The target was a DUF3016 domain-containing protein from Comamonadaceae.

Target sequence: MTKLQPPVTTGHWRWLVLAAACALAACANPFAGRPMDTQMRAGVAAGTVSVTYGDPARFSDARDGRHESDSARRAWLDALSEHLSERAAAALPTGERLEVHLTDVKRAGSFEPWRGAQAADLRVVRDIYPPRIDLDFKRLAANGRVLQSGSRQLRDLNFMMRPSPYANDPLRFEKVLVDDWVGREFSARR

Starting minibinder: DPFKETLDKLKKEYPDFEFSVLPDAYKDPNLIYIQAKTDKIIIGFLFNKKTNKVKPKFLEIFK

The predicted pose of the binder on its target:
């Protein structure tokens, strides 16, 4: 199958439109003006989320026969963890904490090295290669009481047909899987 | 034209992607291959002229 064409450079006016969106941020820095709350100034913010993960070399993602450096594995796991932290923090009631530990991850897709040397750098996503995320979590009240805990196996066998707001993101499928879990687990909406 | 409507909808859904259309790529006169591409991701869509439906068939994600 022949490659069709190189990337095409788009026009410059799209970049000019982005500059106009900053006007609403002209207000004072909200962080700089807040008074200290004596009982919780030690850093309890609305929705505190901590995400850790186990040894990436032991994850299902690492078993694909591909060689990825330890730093490359940490980079995409850190990006996924940051996304999870952001989404969960937005969903948690003020004063609550959430601890999440990722116990296994398999990104959607697979490397298909039998397709030639150039395919070694491509993760090919087909409906037979769904994403998977296993995690443990603990949700805590501000006083440390455990409100909720559990283990979850996040799966989506229909993942190829799902819309994704992360269209140009290498983690587009995993981020949707996280969003679905956070919405089901912590949303006031059913 | 169902194909044109579908392609326009995809272009709106994927505004930063470069689109290419190859009507004969699969040697099946009922299938049209639509490729949407960036420097990070290539998405292969198949449009079926008999059903007027499109689905993503595969993606290639660069390391």

All structures and outcomes here were computed rather than measured, so every statement about binding is a prediction.

## Mutant 1: F17A

The binder change F17A scored far below the starting design, which was the first incumbent. From its loop, F17 had rested against target A167 and N168, whereas the alanine mutant could not be placed reliably on the target. A methyl group was probably too small to cover that surface.

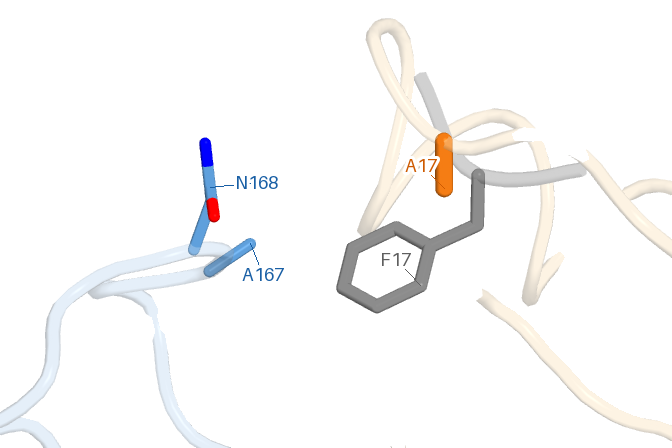
F17A beside target A167 and N168, with the old side chain gray, the new one orange and target residues blue. In every panel, a dashed line is a polar contact in that particular model; some don't hold up in repeat predictions, and the text doesn't count them.

## Mutant 2: E18P

Computed binding went down with E18P. E18, in the binder's first strand, had no lasting target contact, so lost contacts did not explain why the docking became uncertain. Proline lacks a backbone NH and may have disturbed the strand.

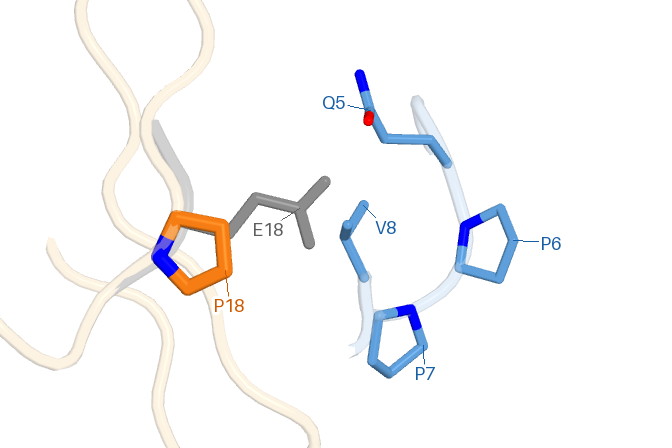
E18P overlaid on the incumbent's pose, near target Q5, P6, P7 and V8.

## Mutant 3: I61V

I61V was predicted to weaken binding sharply. In the binder's fourth strand, I61 had formed a backbone hydrogen bond with target R123 and packed against R123, V125 and P170. Valine gave no dependable complex despite being just one carbon smaller, which suggested that isoleucine's full reach mattered.

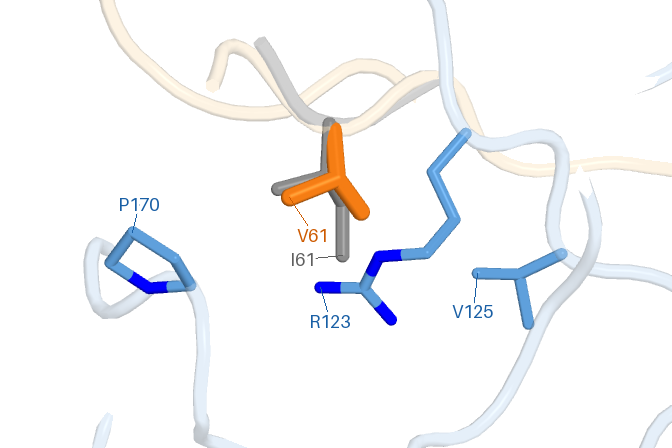
I61V with target R123, V125 and P170.

## Mutant 4: L59D

The predicted effect of L59D was strongly negative. L59, also in the fourth strand, had shared a backbone hydrogen bond with target V125 and nestled among V125, M160, R172 and F173. Aspartate left the binding mode unresolved, probably because burying a charge in this largely nonpolar patch was costly, even beside an arginine.

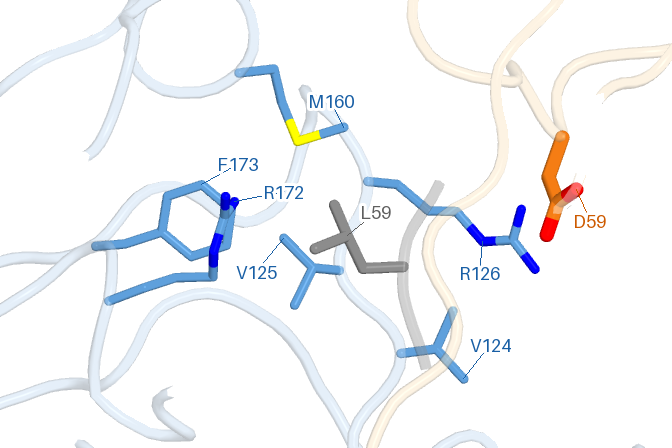
L59D superimposed on the incumbent's pose, among target residues including V125, M160, R172 and F173.

## Mutant 5: K40W

K40W was far inferior to the incumbent by the score. The binder's loop lysine had leaned on target P170, but no convincing arrangement emerged with tryptophan. The rigid indole may not have fitted where a slender, flexible chain had.

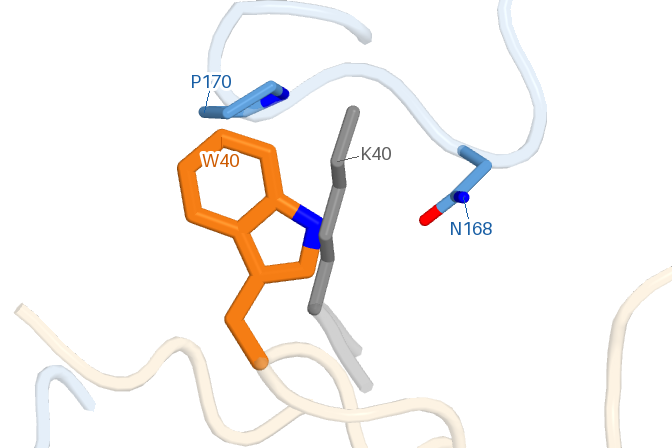
K40W next to target N168 and P170.

## Mutant 6: Y14I

With Y14I, computed binding went down steeply. Y14 had reached from a binder loop to target A167, and the isoleucine mutant had no well-defined placement. A shorter, branched side chain presumably could not stand in for the flat ring.

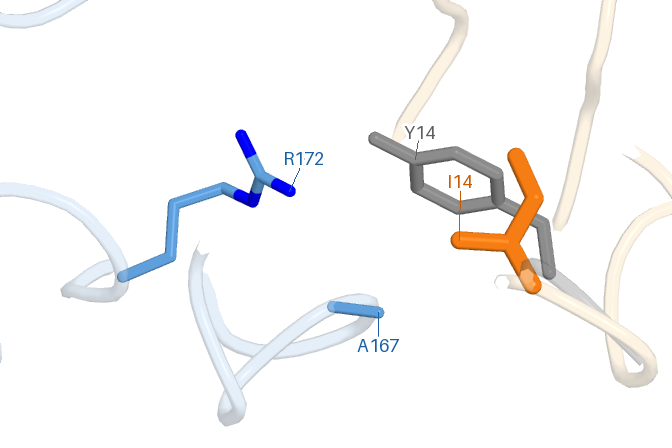
Y14I mapped onto the incumbent's pose, with target A167 and R172.

## Mutant 7: I61K

I61K scored far below the incumbent. Isoleucine's packing against target R123, V125 and P170 gave way to an uncertain complex. Lysine likely matched the shape of this site poorly, and it would also have brought a positive charge near R123.

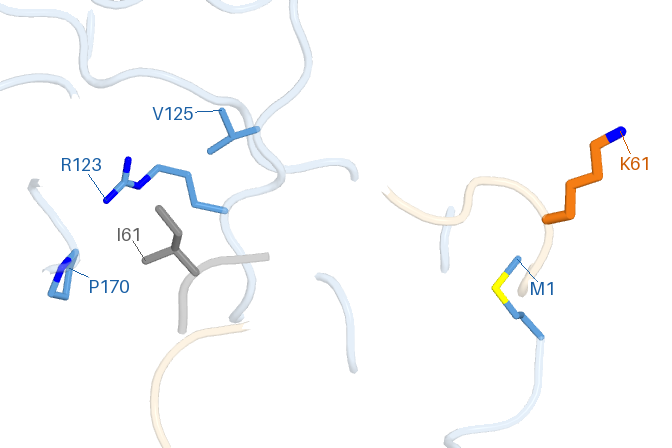
I61K overlaid on the incumbent's pose, near target R123, V125 and P170.

## Mutant 8: I61Q

For I61Q, the predicted effect was large and negative. No trustworthy contacts replaced those with target R123, V125 and P170. Since glutamine is neutral, charge alone could not explain the results at this position, and the loss of a well-fitted nonpolar group seemed a better explanation.

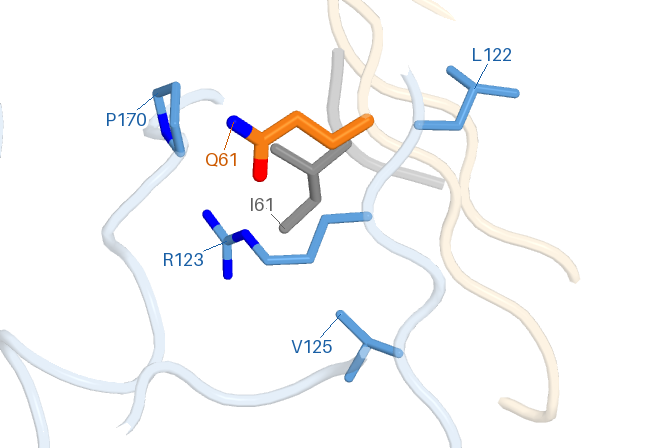
I61Q set onto the incumbent's pose, with target L122, R123, V125 and P170.

## Mutant 9: T38L

T38L was predicted to weaken binding greatly. The binder's loop threonine had both touched and hydrogen-bonded to target N168, while the leucine mutant did not dock convincingly. Leucine is bulkier and lacks a hydroxyl, and either difference could have spoiled the fit against asparagine.

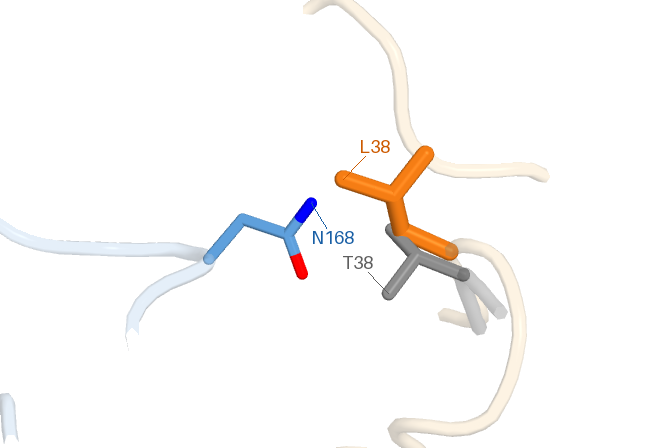
T38L superimposed on the incumbent's pose, beside target N168.

## Mutant 10: P15W

By the score, P15W was much inferior. P15 had made no consistent target contact, so the contacts offered no explanation for the mutant's uncertain placement. Proline may have shaped the binder loop that presented Y14 and F17.

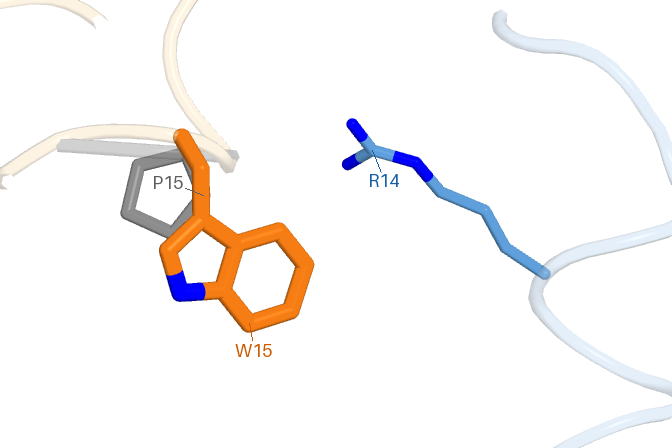
P15W mapped onto the incumbent's pose, with target R14.

## Mutant 11: F17Y

F17Y scored below the incumbent. Tyrosine kept the packing against target A167 and added a hydrogen bond to its backbone, but lost phenylalanine's contact with N168. Elsewhere, binder K63 lost its hydrogen bonds to the backbones of target H67 and D121. Accommodating the hydroxyl may have shifted the binder at a cost that the new bond did not repay.

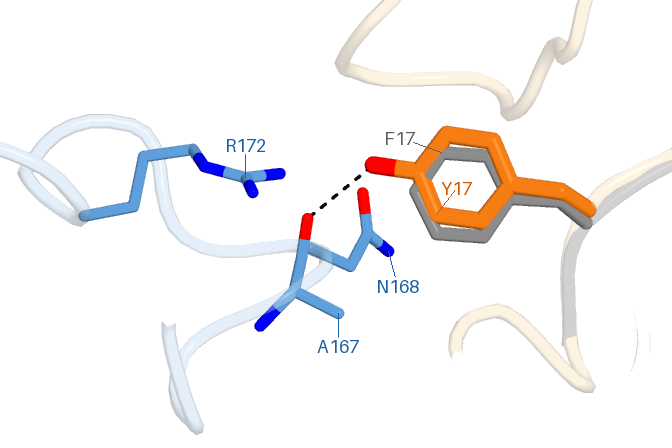
F17Y with target A167, N168 and R172.

## Mutant 12: I61Y

Computed binding went far down with I61Y. Where isoleucine had fitted against target R123, V125 and P170, tyrosine yielded no credible docking, perhaps because its ring was too large. Smaller, charged, polar and aromatic replacements had all fared badly, pointing to a narrow shape preference.

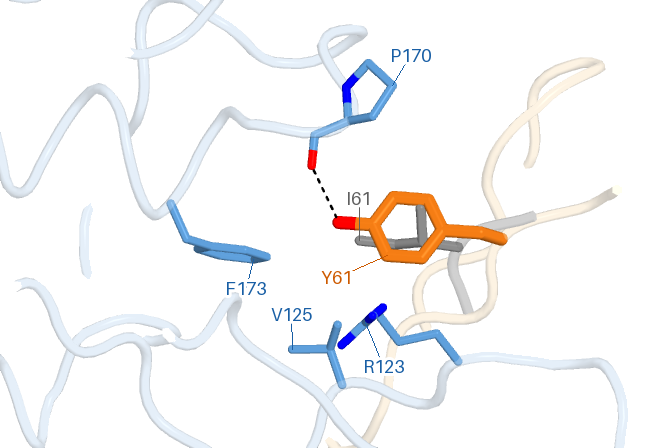
I61Y among target R123, V125, P170 and F173.

## Mutant 13: K57P

K57P had a strongly negative predicted effect. K57 had only grazed target V125, R126 and M160, yet proline left the complex poorly defined. The likelier cause was the backbone, since proline could have distorted the fourth strand, which paired with the target through binder L59 and I61.

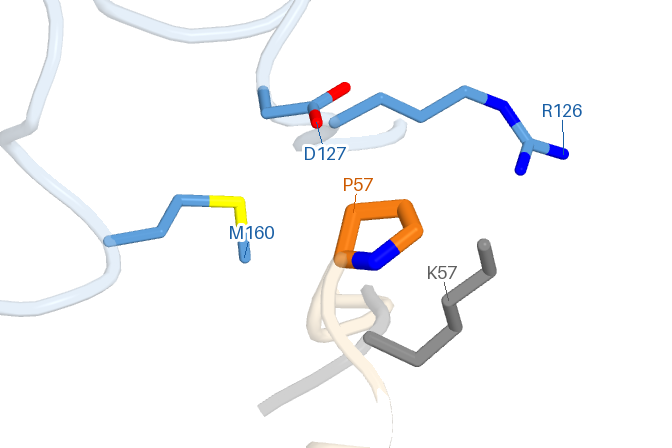
K57P near target R126, D127 and M160.

## Mutant 14: K63Q

K63Q scored far above the incumbent and took its place. At the binder's C terminus, K63 had hydrogen-bonded to the backbone of target H67, and had met D121 through both packing and a backbone hydrogen bond. Q63 only brushed target R66, E68, R107, D121 and R123, so the contacts did not account for the gain. Removing a positive charge near these arginines may have eased repulsion.

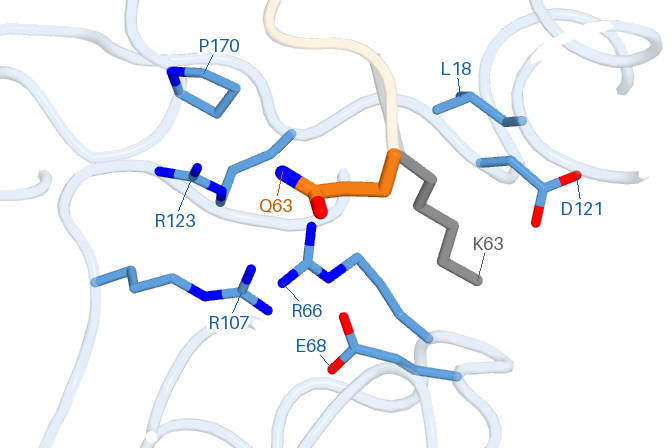
K63Q with the old binder overlaid on the new pose, near target R66, E68, R107, D121 and R123.

## Mutant 15: E60I

Added on top of K63Q, E60I was predicted to strengthen binding and was kept. In the fourth strand, E60 had formed a salt bridge with target R115 and lain against L122. Isoleucine gave up the salt bridge but packed against both L122 and V124 of the target. The wider nonpolar contact, perhaps helped by isoleucine's preference for strands, apparently outweighed the lost charge pair.

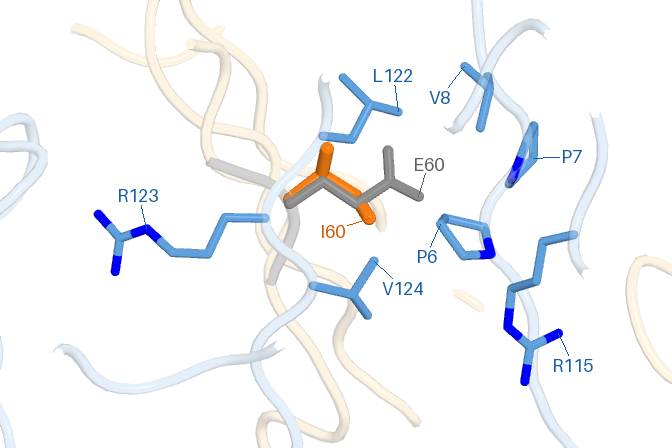
E60I with target R115, L122, R123 and V124.

## The final design and what the predictions favored

The best design overall carried K63Q and E60I. It scored far above the start and had a confidently modelled interface, in which binder Q63 rested against target D121.

Final sequence: DPFKETLDKLKKEYPDFEFSVLPDAYKDPNLIYIQAKTDKIIIGFLFNKKTNKVKPKFLIIFQ

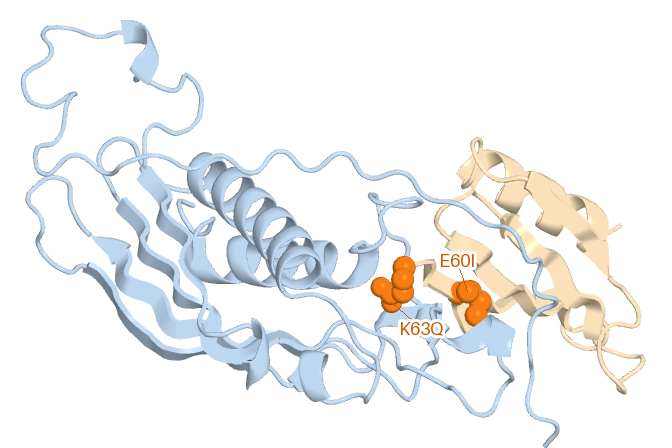
The whole final complex, with the target pale blue, the binder pale orange and the E60I and K63Q side chains as orange spheres.

The predictions favored a binder strand paired with the backbone of target R123 and V125 and furnished with nonpolar side chains. Leucine at binder position 59 suited the patch around target M160 and F173. Isoleucine at 60 covered target L122 and V124, and isoleucine at 61 outscored every replacement tried. At position 63, neutral glutamine was preferred to lysine. Binder K55, P56 and F62 added packing along this strand, and I41 met target N168 and D169, but none of these was varied.

Against the target loop from A167 to P170, the predictions favored aromatic rings at binder positions 14 and 17, with phenylalanine ahead of tyrosine at 17. They also preferred a small hydrogen-bonding threonine at 38 and lysine over tryptophan at 40.

The changes to avoid, by these predictions, were charge at 59 or 61, a different size or shape at 61, extra bulk at 38 or 40, and loss of the ring at 14 or 17. Positions with little or no target contact mattered too: proline at strand positions 18 and 57 was disfavored, as was replacing the loop proline at 15 with tryptophan.